Scientist: The target is an antibiotic biosynthesis monooxygenase family protein from uncultured Cohaesibacter sp.: MKRRMKRARSKTPGRPASRHSVKQNGDKTMYVAMNRFLVKKGFEEAFESIWANRESKLTDMDGFLHFDLLKGDETEDGYVLYASHAIWRDEDSFTGWTKSAQFRESHARVKPTVEYKGRPNLELFTAVEGLSIKNWDA

The starting binder is a nanobody, numbered sequentially: DVQLVESGGGVVQPGGSLRLSCVASGYGFVLYDFGWYRQAPGKEREKVAHISYWGITDYADSAKGRFTISRDESKNTVYLQMNSLRPEDTAAYYCRADLNAKPADYWGQGTLVTVSS

This is the structural model for those sequences.
Amino acid sequence: MKRRMKRARSKTPGRPASRHSVKQNGDKTMYVAMNRFLVKKGFEEAFESIWANRESKLTDMDGFLHFDLLKGDETEDGYVLYASHAIWRDEDSFTGWTKSAQFRESHARVKPTVEYKGRPNLELFTAVEGLSIKNWDA
Amino acid sequence: DVQLVESGGGVVQPGGSLRLSCVASGYGFVLYDFGWYRQAPGKEREKVAHISYWGITDYADSAKGRFTISRDESKNTVYLQMNSLRPEDTAAYYCRADLNAKPADYWGQGTLVTVSS
């Protein structure tokens, strides 16, 4: 079981469900962006380094909720599956990110040489209304 | 939506070089895959080179070793460096942008490359 290393700073003041304005994010119209990569075994460290120091650019963005770089199993032909996994409050927040200087700056960096199988796949999802379940504090 | 404007075409001698540019306007440049295609008179348009939003490249056999596609996110520009040009490279060259996650593609107006002595 993976231990959660999430800092307490992920909680924000003013998220009551009671008397205050009901500003719910993500659970009705949450928007998820995923990129899938098949990385040749031996290039994992180089590939993972591309994602280092990205936290500060993302946490500045309105509507950014969560990011993981996910690592899967090695395929039989010698590749490791990776997925970047970003959760946004809504599609407009994701679109705002793609138009931002922070997005451009994060994607203008020179990347180390990595061998891939094929091209990465960008996949975009809207949460199905009424079917989201959240238990972040479990 | 993205709009594409090609430039850099011209007349060059066999063995010469040209660099084509494709400037993209609109939002989301870094999300798009880009390609260079060409069409000679009386022929079908064919892929020459492709670069994904992540920078992974792919080339037609006729272009391998001679042509290099690249992208510069800071200038919203895609390049095709063409070296060792041959008369059979004479064609109108078109830039294409496509969004991997959604069915949308866009084309530029084209730039003419003529390779002759």

Every structure and binding effect here is computed rather than measured.

What do G28→N in the binder's CDR1 and W54→Y in CDR2 do?

Colleague: Predicted binding is weaker. G28 has no steady partner, but W54 nestles among target F37, I50, W51, K111, Y116 and P120 and hydrogen-bonds to Y116. Tyrosine may fill that largely hydrophobic pocket less well, though the variant cannot be placed reliably.

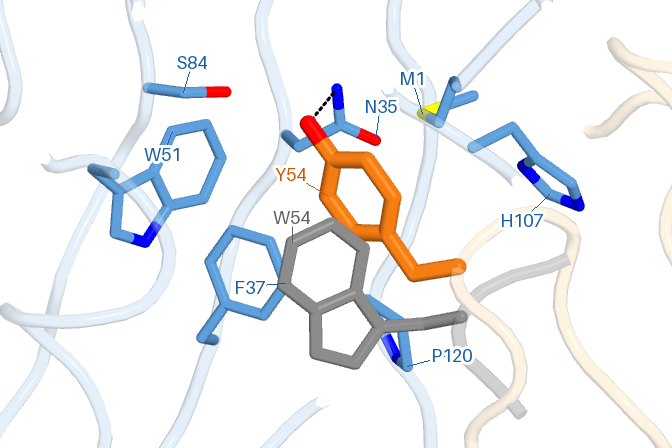
W54→Y, with the old side chain gray, the new orange and target residues, including F37, W51 and P120, blue. In every panel, a dashed line is a polar contact in that particular model; the description keeps to bonds found in a majority of the models.

Scientist: What about G28→L with Y53→H in CDR2?

Colleague: Predicted binding is stronger, making this the current lead. L28 only grazes target T98. H53 keeps tyrosine's hydrogen bond to target N35 and packing against P120, while both it and binder A101 lose target L122. These contacts don't readily explain the gain.

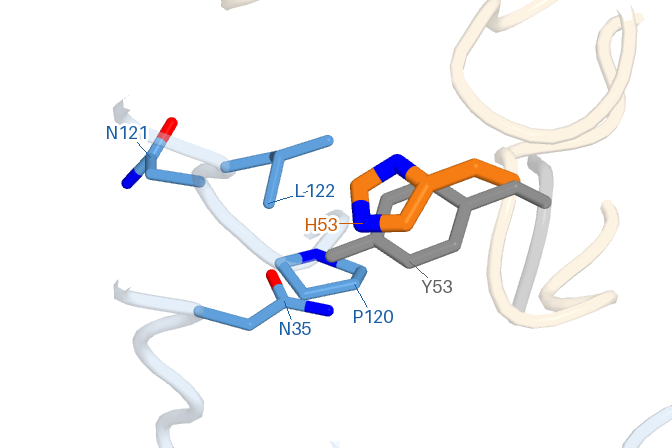
Y53→H beside target N35, P120 and L122.

Scientist: And L31→G with D33→Q, both in CDR1?

Colleague: The modelled interaction gets much weaker. In the current lead, L31 rests against target F94, T98 and L122, and D33 forms a salt bridge with target R119. No dependable pose emerges, but removing a hydrophobic side chain and a negative charge plausibly undermines both sites.

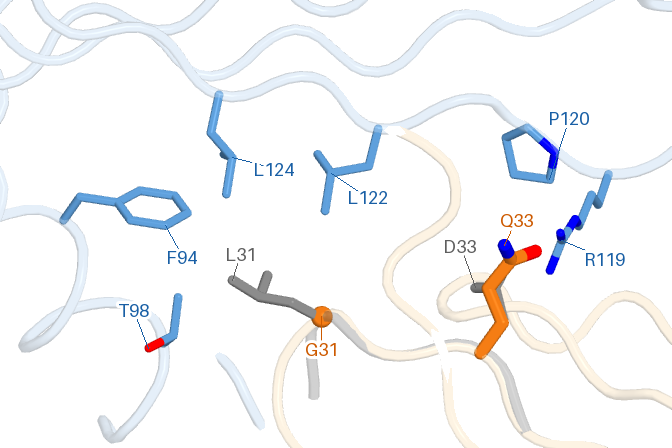
L31→G and D33→Q overlaid on the earlier pose, near target F94, T98 and R119.

Scientist: How do L28→S and D98→E in CDR3 fare?

Colleague: Predicted binding is essentially unchanged, so neither is kept. Serine grazes target T98 as leucine does. Glutamate preserves aspartate's salt bridge to target R119, although binder D33 stops packing there. The charge at 98 may matter more than side-chain length.

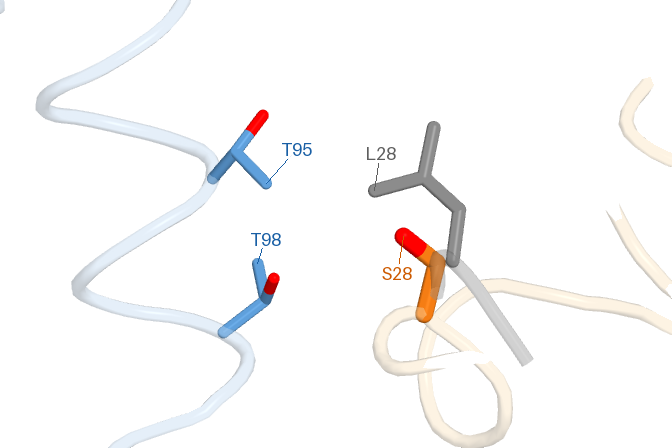
L28→S near target T95 and T98.

Scientist: What happens with W54→M and D98→T?

Colleague: Predicted binding is sharply reduced. Methionine retains target F37, W51 and P120 but loses the rest of tryptophan's pocket, including the Y116 hydrogen bond. Neutral threonine gives up the salt bridge to target R119. The binder shifts, and its D33 loses R119 too, while its D58 pairs with that arginine and its K47 brings a like charge close.

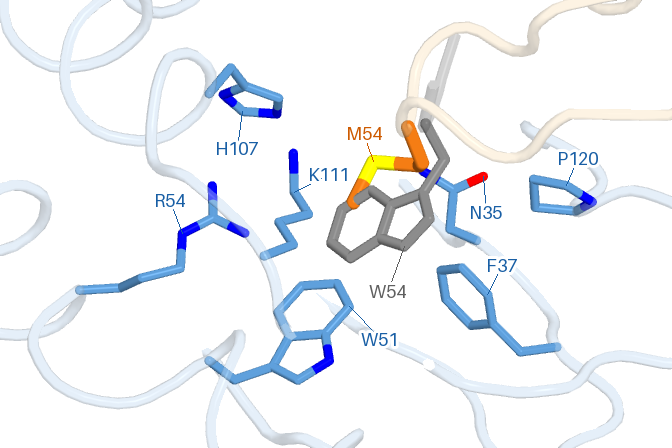
W54→M among target F37, W51, K111 and P120.

Scientist: Suppose the edits are L31→M and H53→T?

Colleague: That pair is computed to be strongly unfavorable. With no trustworthy pose, the reason is uncertain. Threonine may be too short to replace histidine's hydrogen bond to target N35, and flexible methionine may fit less snugly than leucine against target F94 and L122.

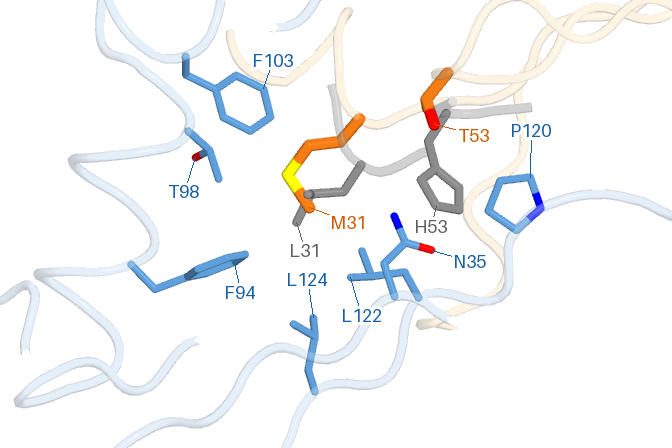
L31→M and H53→T with target N35, F94 and L122.

Scientist: What of N100→Q and P103→G in CDR3?

Colleague: Predicted binding is improved, and both edits join the current lead. N100 hydrogen-bonds to the backbone of target L122, whereas Q100 merely brushes target R119, and binder D33 stops packing on that arginine. Position 103 has no steady contact either way. However, binder K102 gains a hydrogen bond to target Y31, a salt bridge to E91 and packing against L124. The benefit may come indirectly, from the loop settling differently.

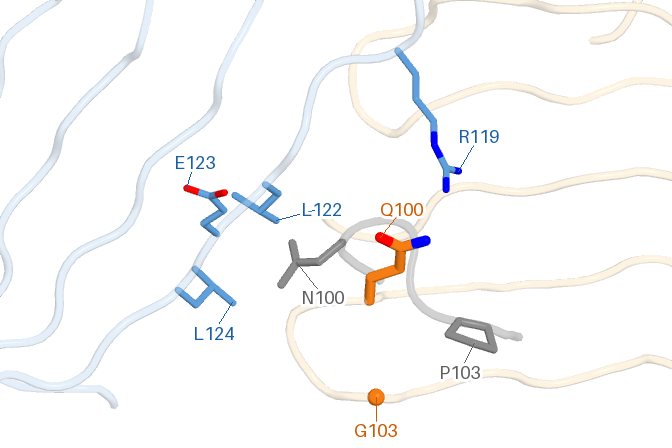
N100→Q and P103→G with target R119, L122 and L124.

Scientist: How about H50→Y and H53→I in CDR2?

Colleague: They are expected to hurt considerably. H50 lies against target R119 and hydrogen-bonds to it, while H53 bonds to target N35. Isoleucine's side chain cannot hydrogen-bond, and tyrosine may crowd the arginine, but the variant's placement is too uncertain to tell.

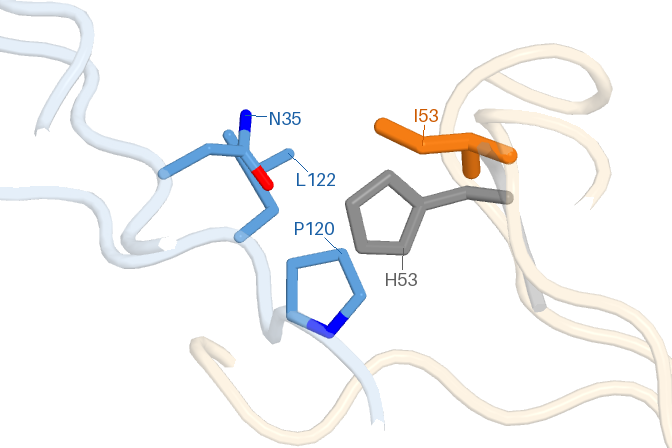
H53→I beside target N35, P120 and L122.

Scientist: And W54→D with L99→I in CDR3?

Colleague: Predicted binding is far weaker. Aspartate makes hydrogen bonds with target N35 and, through backbone, K111, but of tryptophan's packing partners it keeps only F37. A small charged group probably suits this pocket poorly. I99 also loses leucine's light touch on target L122, and binder K102 loses its bond to target Y31. New packing between binder I56 and target F37 apparently cannot compensate.

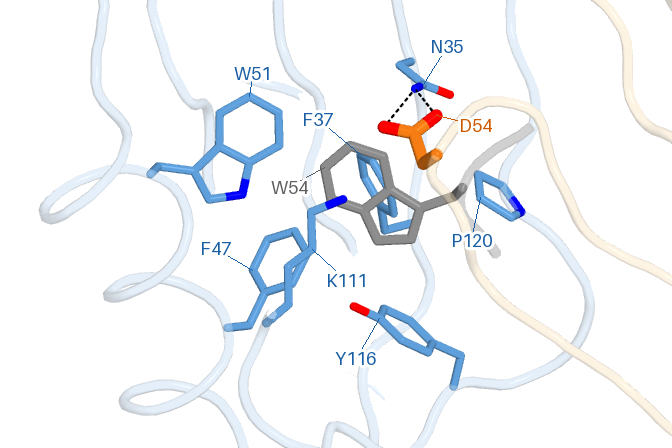
W54→D among target N35, F37, W51 and K111.

Scientist: What does a trial of D33→W and I56→G give?

Colleague: A much weaker modelled interaction, with no reliable pose. Tryptophan cannot replace D33's salt bridge to target R119, and glycine removes the CDR2 side chain that leans on target Y116 and P120. Either loss could be responsible.

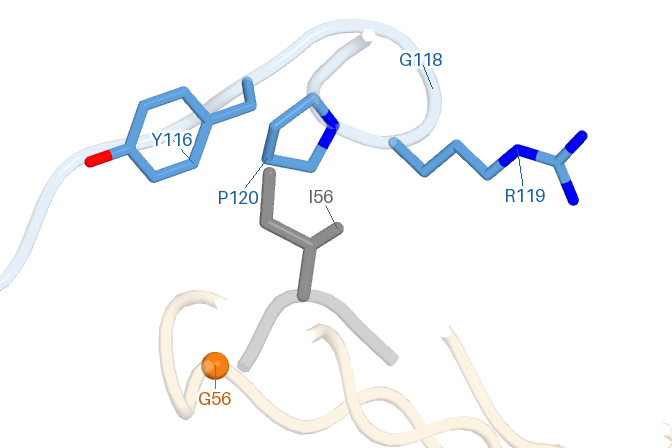
I56→G near target Y116, R119 and P120.

Scientist: What if S52→G in CDR2 accompanies I56→V and L99→Y?

Colleague: Predicted binding is greatly reduced. Glycine loses serine's contact with target R119, and the shorter valine only skims Y116, leaving P120. Y99 gains a hydrogen bond to the backbone of target L122, but the binder repositions: its L31 trades target F94 and T98 for L124, which its A101 loses. Trimming CDR2 may loosen the fit that holds the other loops in place.

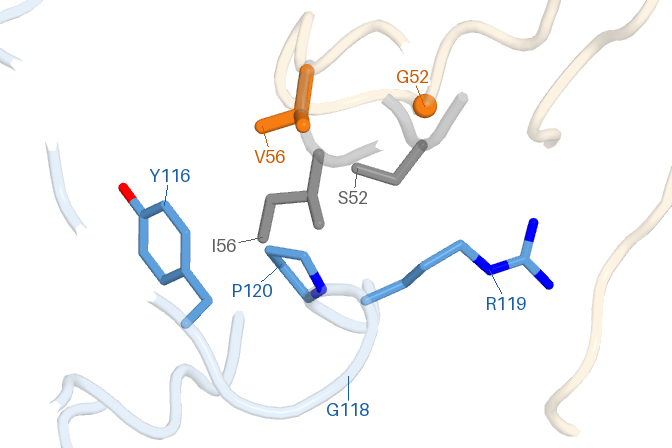
I56→V and S52→G with target Y116, R119 and P120.

Scientist: How do L31→Y, H50→E and S52→Q compare with the current lead?

Colleague: Together they are computed to be highly unfavorable. The new tyrosine keeps target L122 but exchanges F94 and T98 for F103. Q52 still touches target R119, whereas E50 loses histidine's hydrogen bond and packing there. An opposite charge evidently doesn't guarantee a salt bridge, perhaps because the geometry must also suit.

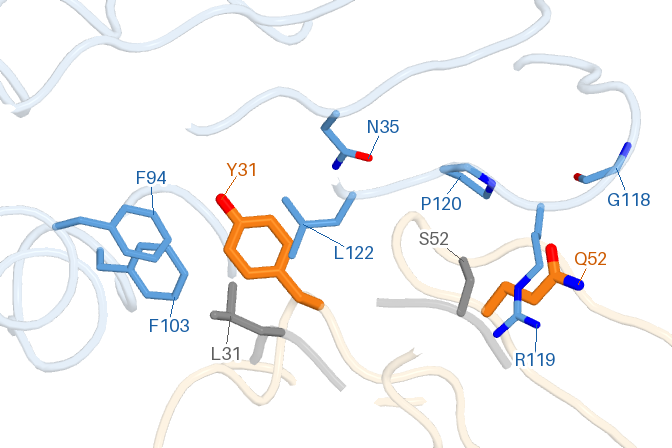
L31→Y and S52→Q with target F94, F103, R119 and L122.

Scientist: And L31→A with H53→Y?

Colleague: The modelled interaction gets weaker. Alanine reaches none of leucine's partners, target F94, T98 and L122. Tyrosine keeps the bond to target N35 and packing on P120, though not L122. Lost hydrophobic contact at 31 is a plausible cause, but the edits aren't separated.

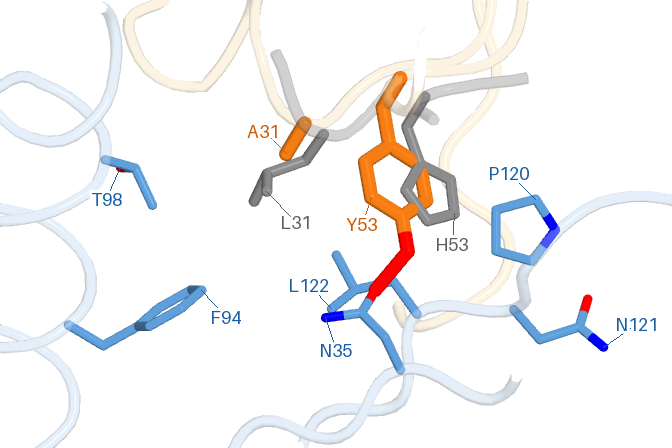
H53→Y and L31→A with target N35, F94, T98 and P120.

Scientist: What about V30→P in CDR1, with L99→F and A101→P in CDR3?

Colleague: These are expected to help, and they enter the current lead. Valine packs against target F103, while P30 also reaches R104 and H107. P101 adds target L122 to alanine's contact with L124, and F99 brushes L124 instead of L122. Binder L28 now packs against target T98, and binder L31 swaps T98 for F103. At target R119, binder D33 regains packing while H50 loses its hydrogen bond. The prolines may supply nonpolar surface and stiffen the loops, though no edit can be credited alone.

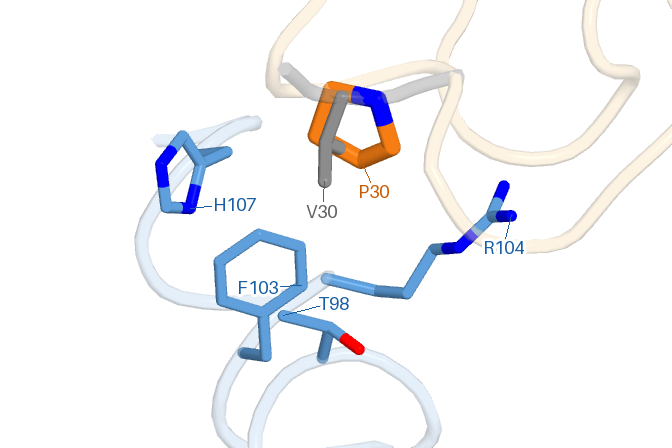
V30→P beside target F103, R104 and H107.

Scientist: What do F99→S and P101→E do?

Colleague: Predicted binding is much weaker, so both are dropped. The binder moves: S99 grazes target R3 instead of L124, and E101 keeps L124 but trades L122 for P13. Binder H50 regains its bond to target R119, but L28, P30 and D33 lose packing on target T98, R104 and R119, respectively. Polar side chains probably suit the target's leucine patch poorly.

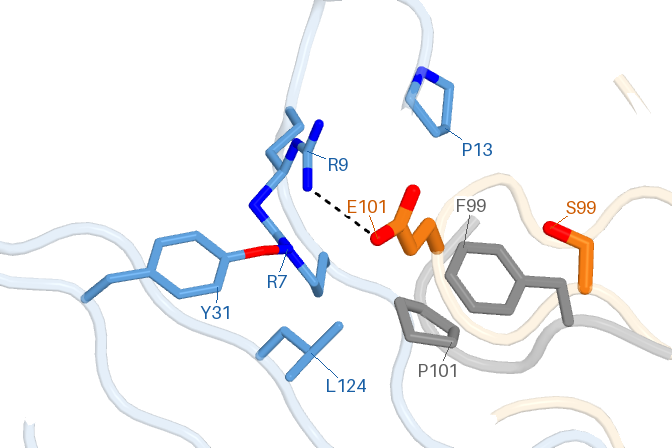
P101→E and F99→S with target P13, Y31 and L124, the old binder overlaid on the new pose.

Scientist: Which design comes out best overall?

Colleague: The one carrying G28→L, V30→P, Y53→H, L99→F, N100→Q, A101→P and P103→G. Its modelled interface is confident, and its predicted binding is far stronger than the starting design's: DVQLVESGGGVVQPGGSLRLSCVASGYLFPLYDFGWYRQAPGKEREKVAHISHWGITDYADSAKGRFTISRDESKNTVYLQMNSLRPEDTAAYYCRADFQPKGADYWGQGTLVTVSS

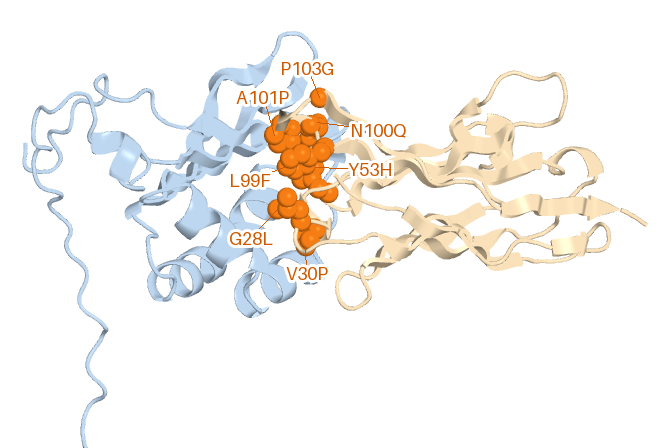
The final complex, with the target pale blue, the binder pale orange and side chains that differ from the start as orange spheres.

Scientist: So what does this target want from a binder?

Colleague: The predictions favor tryptophan at binder position 54, filling the pocket around target F37, W51 and Y116, flanked by isoleucine at 56 and a hydrogen-bonding ring at 53, such as histidine, for target N35. They favor acids at binder 33 and 98 to pair with target R119. Nonpolar binder L31 and P30 cover the target's helical surface around F94 and F103, and binder P101 covers target L122 and L124. Binder Y27, E73 and N76 also contact the helical region, but remain untested.

Because the edits come in groups, individual preferences are inferences. Still, the predictions argue against shrinking binder W54 or I56, replacing L31 or H50, neutralizing the acids facing target R119, or putting charge into the aromatic pocket or against the leucine patch.